Side-chain changes in a minibinder against HTRA1

Target, from the serine protease HTRA1: MTRGIRVAFQPLLLTLLRGWHLAQGKLPVLLLGRSSELRPGEFVVAIGSPFSLQNTVTTGIVSTTQRGGKELGLRNSDMDYIQTDAIINYGNSGGPLVNLDGEVIGINTLKVTAGISFAIPSDKIKKFLTESHDRQAKGKAITKKKYIGIRMMSLTPSKAKELKDRHRDFPDVLSGAYIIEVIPDTPAEAGGLKENDVIISINGQSVVSANDVSDVIKKESTLNMVVRRGNEDIMITVIPEEIDP

Starting binder, 93 residues: DEERALLRLFERILEFKRALARALDDDGDDDRRERRRRELRVIERQLYRLRIMLHQLRRRRRRGRGGDADDYLRQFVRWQRRVRDADDDVQYI

The predicted pose of the binder on its target:
């Protein structure tokens, strides 16, 4: 009885955990259950991510907890999936699958066939969380990431024509890395990059694709960029920052 | 101390999304490979923004310029929607 009542409140509880833990000064702890103790026939609720406004909540039962990858035709499978008839769609894919006790027993993944849905077992997620914590405890996360703070895409001739048709001020250029957005308070903004710039070279190397930019940032501590802005080529210097992974 | 709680919340979300990304990457289901790749891209884009938000929030706290926790949460929600709708050929750097 008490467990059934807790499940009835859990979708709202997931939404409120953000505000409640902020008010109490605690980090939210995902209530991870043991997927190994899950039995066929148990009720489950598939919930959308608590960080999305497009949540979907569906209900179902566990069909099996020992659906191996080989039984599903997987080439390299070491994972048993939770099979359920709870409907999983874009609204709740990547969100939690919970039991009647309000514990997360799986992570929803998109279904393969009609009426059959799968979830990644919570015990698998616990394994990866434990491994990540152990790496931090034993040693530093030595692999620091570099960033400058832009959204970009490769400029193709067809894309350049499309953009030129919509924007008279768009540069007359047929290749490069097109900047869609510059994130505020980042190295890219500080250096003077702007939306609609096209990066055409960095440190004397031609840039014809977004991958060229990504490759250079890994190797260099200072980026001397030539960007085409309107009808001008301008020099922009960006210094990537390191952040913890 | 709402900023400290926000930091812990974002750190927990980061750890959870990393674990989810690894679990999806370990799934060898060939029939769902393309769909898994799209989900993985969304998660990696969410991770990108989370790392930057954590860095910026920590920097602001060191400088005594703290921010409104609700504003950071609203930014995060907007970003999650944006990356779900973004074209596959968009890169974040």
């Amino acid at each position: 009885m008490t467990r059934g009542i807790r499940v009835a409140f859990q979708p709202l509880l997931l939404t409120l955990l953000r505000g409640w833990h902020l008010a109490q000064g605690k980090l939210p702890v995902l209530l991870l259950g043991r997927s190994s103790e899950l039995r066929p026939g148990e009720f489950v609720v598939a919930i959308g991510s608590p960080f999305s406004l497009q949540n979907t909540v569906t209900t179902g039962i566990v069909s099996t907890t020992q659906r191996g990858g080989k039984e599903l035709g997987l080439r390299n499978s070491d994972m048993d999936y939770i099979q359920t008839d709870a409907i999983i769609n874009y609204g709740n894919s990547g969100g939690p699958l919970v039991n009647l006790d309000g514990e997360v027993i799986g992570i929803n993944t998109l279904k393969v066939t009609a009426g059959i849905s799968f979830a990644i077992p919570s015990d698998k997620i616990k394994k990866f969380l434990t491994e990540s914590h152990d790496r931090q405890a034993k040693g530093k996360a030595i692999t620091k990431k570099k960033y400058i703070g832009i959204r970009m895409m490769s400029l193709t001739p067809s894309k350049a024509k499309e953009l030129k048709d919509r924007h008279r001020d768009f540069p007359d250029v047929l290749s490069g890395a097109y900047i869609i957005e510059v994130i505020p308070d980042t190295p890219a903004e500080a250096g003077g990059l702007k939306e609609n710039d096209v990066i055409i070279s960095i440190n004397g190397q031609s840039v014809v694709s977004a991958n060229d930019v990504s490759d250079v940032i890994k190797k260099e501590s200072t980026l001397n960029m030539v960007v085409r802005r309107g009808n001008e080529d301008i020099m922009i210097t960006v210094i990537p920052e390191e952040i913890d992974p | 101390d709402e900023e400290r709680a926000l930091l812990r919340l974002f750190e927990r979300i980061l750890e959870f999304k990393r674990a989810l990304a690894r679990a999806l990457d370990d799934d060898g289901d060939d029939d769902r490979r393309e769909r898994r790749r799209r989900e993985l891209r969304v998660i990696e884009r969410q991770l990108y923004r989370l790392r930057i938000m954590l860095h910026q929030l920590r920097r602001r706290r060191r400088r005594g310029r703290g921010g409104d926790a609700d504003d950071y949460l609203r930014q995060f929600v907007r970003w999650q929607r944006r990356v779900r709708d973004a074209d596959d050929d968009v890169q974040y750097i």

The starting binder comprised three helices and a short terminal strand. Helix 1 lay against target Phe51, Ile107, Ile120 and Phe128. Helix 2 ran from target Leu110 to Tyr147 and the loop around Asp185, helix 3 met target Phe51, Leu53 and Arg151, and the strand paired with target Gly149 to Met152.

All structures and binding effects described here were computed, and none was measured. Each variant was compared with its parent, the best design up to that point.

(1) R22F+R36Y changed two binder arginines. Arg22 in helix 1 had packed on target Phe128, close to the like charge of target Arg135, while Arg36 in helix 2 had no steady contact. The sequence containing both changes was predicted to bind more tightly and became the parent. In a shifted pose, Phe22 packed on target Met79, Ile120 and Phe128, and Tyr36 grazed the region of target Ser93 and Thr109. An aromatic ring probably suited the hydrophobic patch better than a charge did, although the two contributions were not separated.

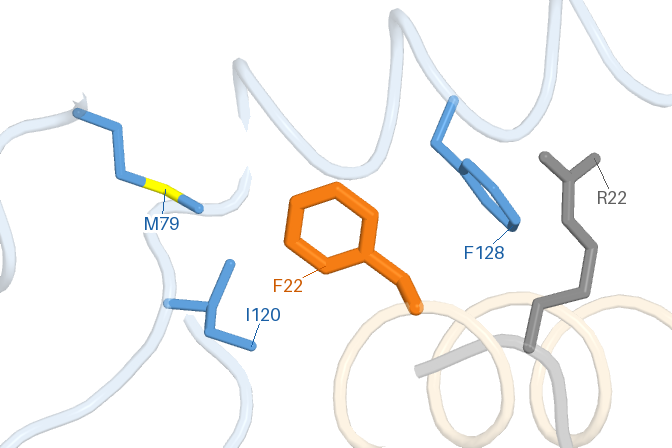
R22F with target Met79, Ile120 and Phe128, the old binder laid onto the new pose, showing the old side chain in gray, the new one in orange and target residues in blue. Dashes in these pictures mark polar contacts in a single prediction; the description keeps to bonds found in a majority of the models.

(2) F10M replaced a helix 1 phenylalanine that only brushed target Pro245. The model flagged a possible loss of affinity, and the parent was kept. Met10 made no steady contact, and binder Arg51 lost its packing on target Lys145. The ring may have supported the binder's own structure, since its direct contact explained little.

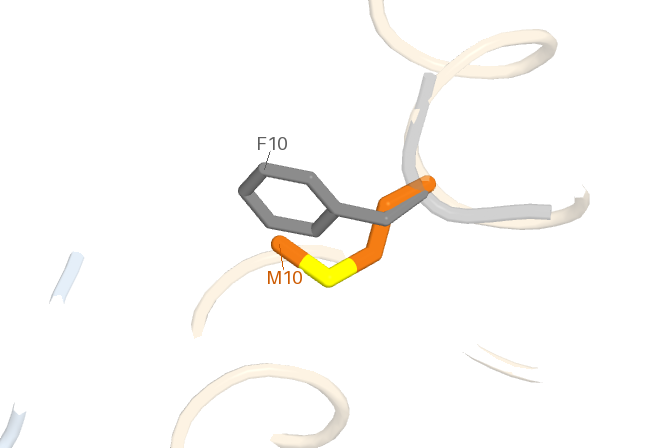
F10M, with the old binder laid onto the new pose and no target residue close enough to draw.

(3) D27E+I43V lengthened loop residue Asp27, which grazed target Thr109, and shortened Ile43 in helix 2, which had no steady contact. This variant was expected to bind more weakly than the parent. Glu27 gained a salt bridge with target Lys111, Val43 stayed clear of the target, and binder Tyr48 lost its hydrogen bond to the backbone of target Ile150. The new ion pair apparently did not offset the costs, which could have come from either change.

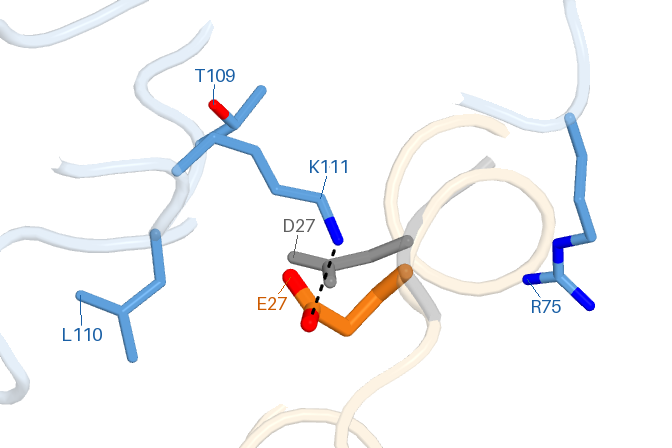
D27E with target Arg75, Thr109, Leu110 and Lys111.

(4) Q56K altered a helix 2 glutamine that hydrogen-bonded to the backbone of target Pro184 and Asp185. Once it was introduced, the design became a far weaker binder in the prediction. No reliable pose emerged, so the contacts of Lys56 were unknown. A neutral amide can both donate and accept hydrogen bonds, and the longer, charged lysine presumably could not reproduce its fit to this loop.

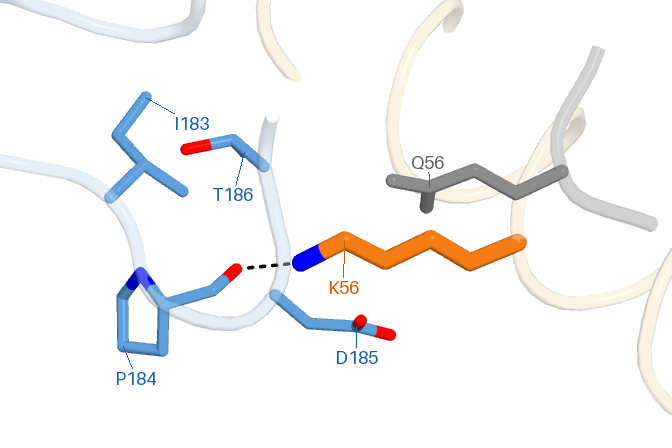
Q56K with target Ile183, Pro184, Asp185 and Thr186.

(5) L6D+R8Y changed the start of helix 1, where Leu6 had no steady contact and Arg8 just reached target Val29. The sequence containing them was predicted to bind far more loosely. Asp6 formed a salt bridge with target Arg18, while Tyr8 made no lasting contact. The pose shifted, and binder Ala19 and Phe22 lost their packing on target Ile107 and Met79, respectively. Reseating the helix may have cost more than the salt bridge supplied.

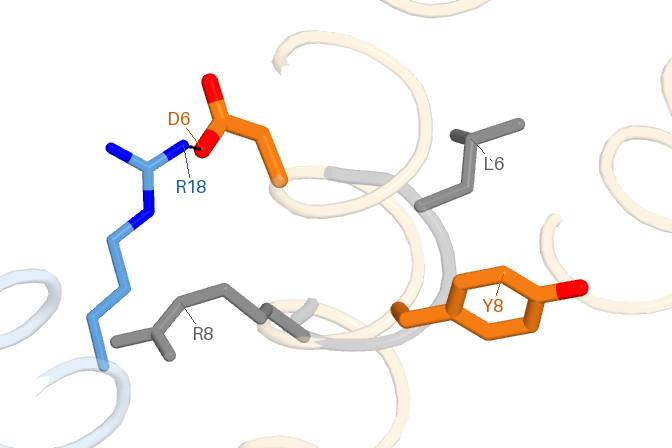
L6D+R8Y with target Arg18, the old binder laid onto the new pose.

(6) F10W enlarged the helix 1 ring that brushed target Pro245. The calculation pointed to a possible affinity loss. Trp10 packed on that proline and binder Arg12 and Arg81 gained packing on target Phe51 and Leu53, but the hydrogen bond from binder Tyr48 disappeared. With methionine also disfavored, phenylalanine seemed the best fit of the three, for reasons the contacts left unclear.

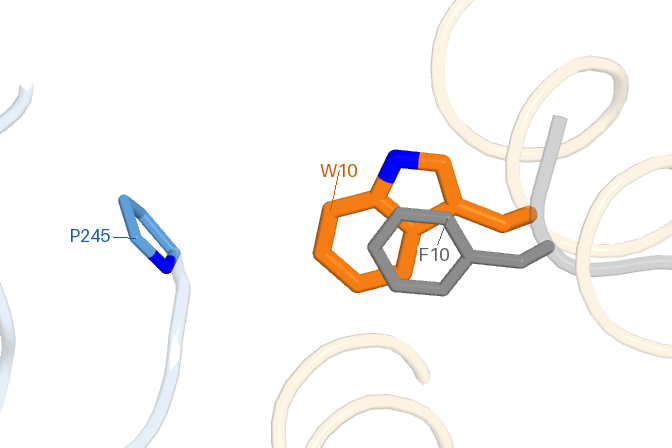
F10W with target Pro245.

(7) D26E+Y92D changed Asp26 in helix 1, which hydrogen-bonded to target Ser77 and Tyr81, and Tyr92 in the strand, which packed on target Arg151. Much weaker binding than the parent's was expected. Glu26 gave up those hydrogen bonds and packed on target Met79, while Asp92 kept contact with Arg151 and added a salt bridge. Binder Tyr48 and Arg51 also lost contacts. The short reach of aspartate at 26, the ring at 92, or both may have mattered more than the added charge pairing.

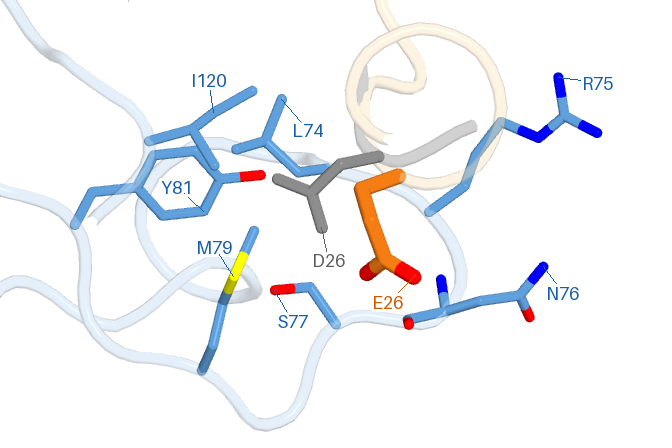
D26E with surrounding target residues, including Asn76, Ser77, Met79 and Tyr81.

(8) R59F+D70E replaced Arg59 in helix 2, which formed salt bridges with target Asp185 and Glu241 and a hydrogen bond to the Asp185 backbone. Asp70 in helix 3 had no steady contact. With these changes, the design became a much weaker predicted binder. Neither new side chain held a contact with the target. Removing a positive charge from an acidic site was the likeliest cause, though R59F was not examined alone.

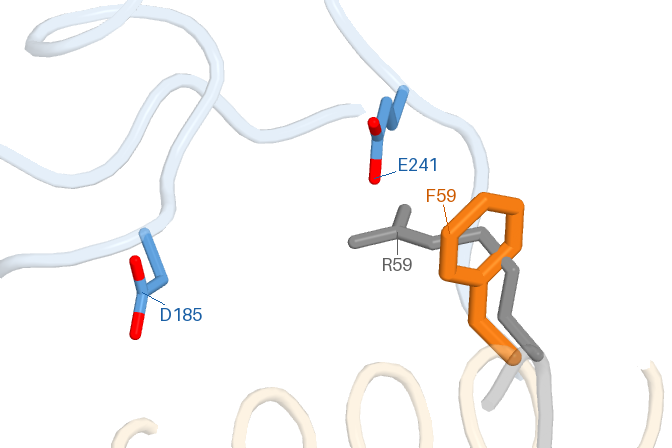
R59F with target Asp185 and Glu241.

(9) L73F+V90T changed Leu73 in helix 3, which had no steady contact, and Val90 in the loop before the strand, which packed on target Ile180. The resulting sequence bound more loosely in the model. Phe73 found no partner, and Thr90 packed on target Arg151 as well as Ile180. Binder Trp79 lost its own packing on Arg151, and Tyr48 lost its hydrogen bond. A hydroxyl may have suited this spot less than a methyl group, but the added bulk at 73 could also have been responsible.

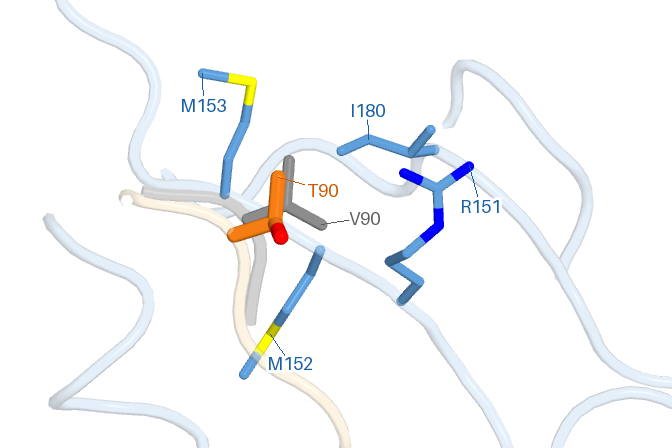
V90T with target Arg151, Met152, Met153 and Ile180.

(10) D89Y+Y92K replaced loop residue Asp89, which lightly touched target Met152 and Met153, and Tyr92, which packed on target Arg151. The model flagged a possible large loss of affinity and could not place the binder with confidence. Lysine would have exchanged a ring suited to stacking on arginine for a like charge, but this explanation remained tentative without a pose or a separate test.

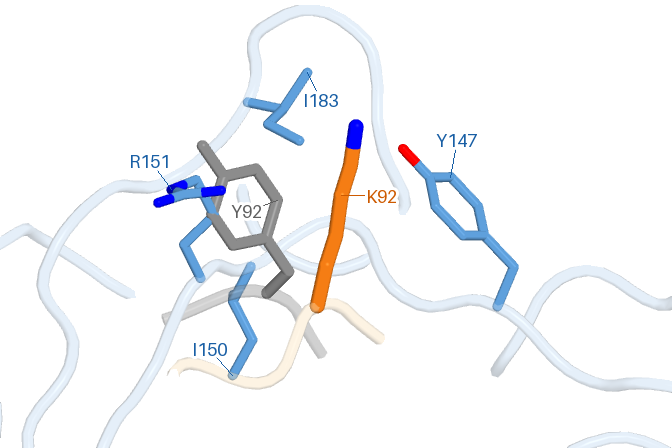
Y92K with target Tyr147, Ile150, Arg151 and Ile183.

(11) R12E+R84M changed Arg12 in helix 1, which packed on target Val29 and Leu30, and Arg84 in helix 3, which packed on target Leu53. The variant was expected to bind more weakly than the parent. Glu12 instead packed on target Arg18 and formed a salt bridge with it, while Met84 spread over target Phe51, Ser52 and Leu53. These plausible contacts did not explain the decline.

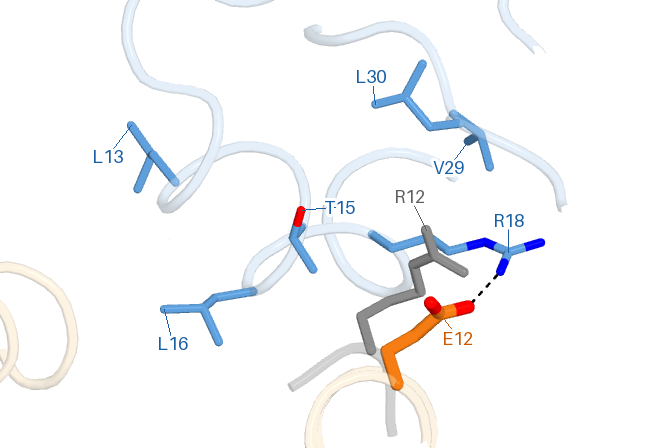
R12E with nearby target residues, including Arg18, Val29 and Leu30.

(12) Y92E+I93L altered the end of the strand. Tyr92 packed on target Arg151, while Ile93 packed on target Ile148, Ile150, Met152, Val213 and Ile217 and made backbone hydrogen bonds with target Gly149 and Ile150. Once both were introduced, predicted binding became far weaker, and no dependable pose was found. Leucine branches differently and favors strands less than isoleucine, so it may have fitted the pocket poorly. Loss of the tyrosine ring, shared with variants 7 and 10, was also a candidate.

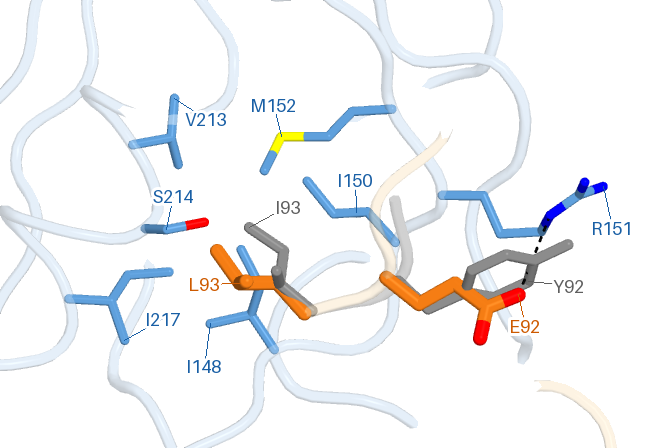
Y92E+I93L with nearby target residues, including Ile148, Ile150, Arg151, Met152 and Val213.

(13) R84F replaced only the helix 3 arginine that packed on target Leu53. The sequence containing it was predicted to bind much more loosely. Phe84 packed on target Phe51 and Ser52 instead, and binder Trp79 lost contact with target Ile183, although Phe10 and Tyr36 gained contacts. Together with the methionine in variant 11, this suggested that a flexible, polar side chain suited position 84 better than a hydrophobic one.

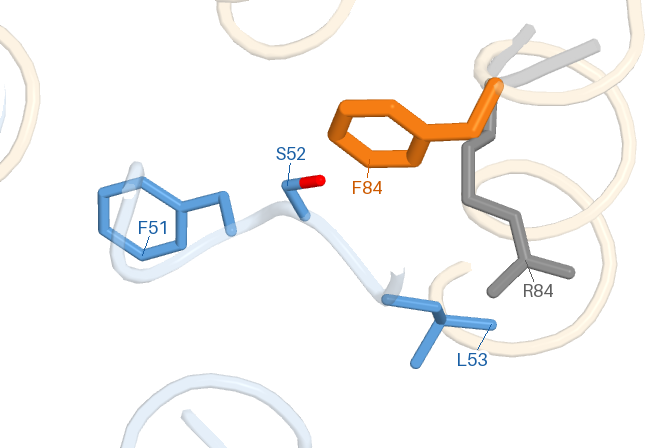
R84F with target Phe51, Ser52 and Leu53.

(14) F22G removed the helix 1 side chain that packed on target Met79, Ile120 and Phe128. The calculation indicated a possible affinity loss. Gly22 only grazed Phe128, and new contacts from binder Arg12 and Glu39 apparently did not compensate. This supported a role for the ring in covering the patch, although glycine may also have loosened the helix.

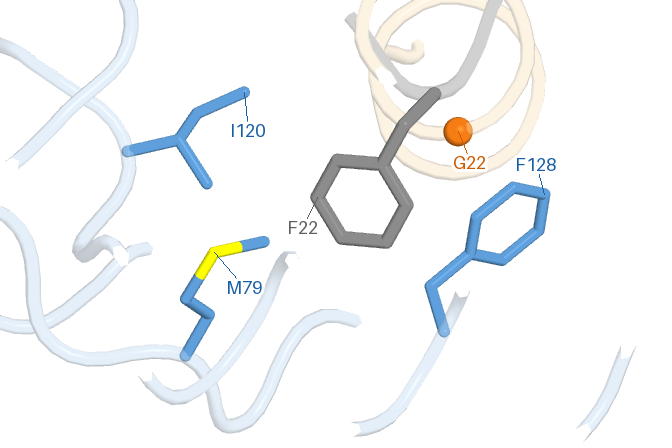
F22G with target Met79, Ile120 and Phe128.

(15) L20A+E39F changed Leu20 in helix 1, which packed on target Gly94, and Glu39 in helix 2, which brushed target Ser49. Far weaker binding than the parent's was expected. Ala20 made no steady contact, and Phe39 packed on target Trp20 and Phe51 in a shifted pose. Binder Ile13 and Gln46 lost contact with Phe51, and Phe22 with target Met79. The new ring may have displaced existing packing, or the smaller alanine may have left helix 1 less supported.

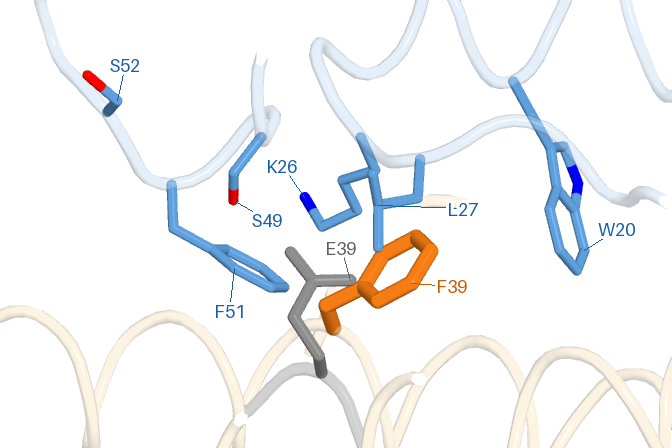
E39F with nearby target residues, including Trp20, Ser49 and Phe51.

(16) R35H replaced a helix 2 arginine that packed on target Tyr90. With this change, the design became a tighter predicted binder and was taken as the new parent. His35 packed on both Tyr90 and target Leu110. Binder Arg12, Phe16 and Asp26 gained packing on target Phe51, Ser52 and Tyr81, respectively, while Arg51 lost it on target Lys145. The compact, largely neutral ring probably sat better against the tyrosine and leucine than a long, charged chain.

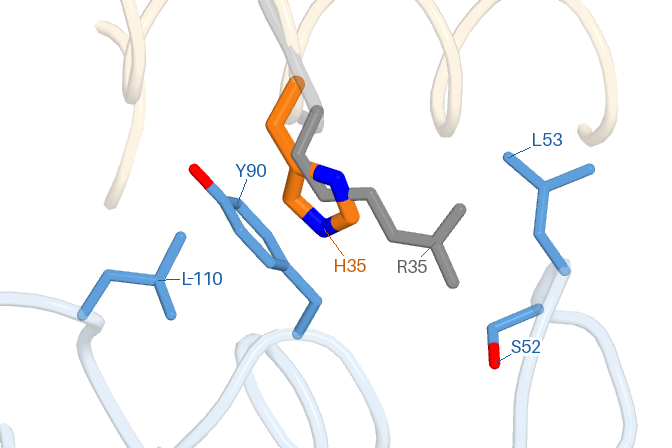
R35H with target Ser52, Leu53, Tyr90 and Leu110.

(17) D27N+E39D changed loop residue Asp27, which now grazed target Arg75, and Glu39 in helix 2, which now packed on target Ser52 and Leu53 and hydrogen-bonded to the Leu53 backbone. The sequence containing both was predicted to bind more loosely, and the parent was kept. Asn27 lightly touched target Leu74 and Arg75, and Asp39 only brushed target Ser93. The pose shifted, drawing binder Leu9 and Arg12 off target Phe51. Aspartate was probably too short to reach the Leu53 backbone, though the lost charge at 27 may have contributed.

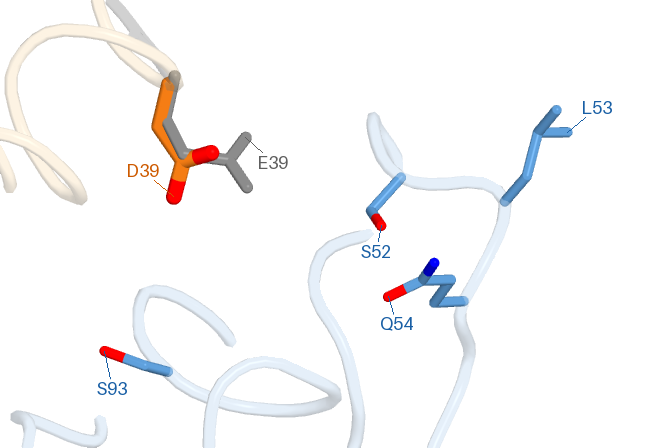
E39D with target Ser52, Leu53, Gln54 and Ser93.

The best design overall was variant 16, carrying R22F+R35H+R36Y. It had a confidently modelled interface and was predicted to bind far better than the starting binder.

Final binder: DEERALLRLFERILEFKRALAFALDDDGDDDRREHYRRELRVIERQLYRLRIMLHQLRRRRRRGRGGDADDYLRQFVRWQRRVRDADDDVQYI

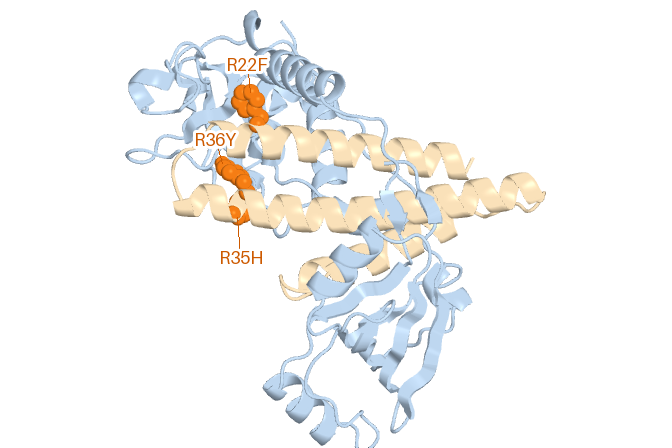
The whole final complex, with the target in pale blue, the binder in pale orange and side chains that differ from the start as orange spheres.

For this target, the predictions favored rings at the hydrophobic patches: binder Phe22 on target Met79, Ile120 and Phe128, and binder His35 against target Tyr90 and Leu110. Binder Tyr36, never tested alone, ended up packed on Leu110 and hydrogen-bonded to target Ser93. Binder Leu9, Ile13 and Phe16 covered target Phe51.

Polar sites appeared to need the right length and charge. Single changes supported keeping binder Gln56 at the target Pro184–Asp185 backbone and Arg84 at the target Pro50–Ser52 backbone, as well as Phe10, whose role was unexplained. Paired changes, less decisively, favored binder Asp26 by target Tyr81, Glu39 by target Leu53 and Arg59 by target Asp185 and Glu241. They also favored an intact strand, with binder Tyr92 on target Arg151 and Ile93 in the adjoining hydrophobic pocket.

The predictions argued against glycine at binder position 22, lysine at 56, a charge at 92 and hydrophobic replacements at 39, 59 or 84. Additional contacts alone were a poor guide, since every variant whose new side chain formed a salt bridge was predicted to bind more weakly than its parent.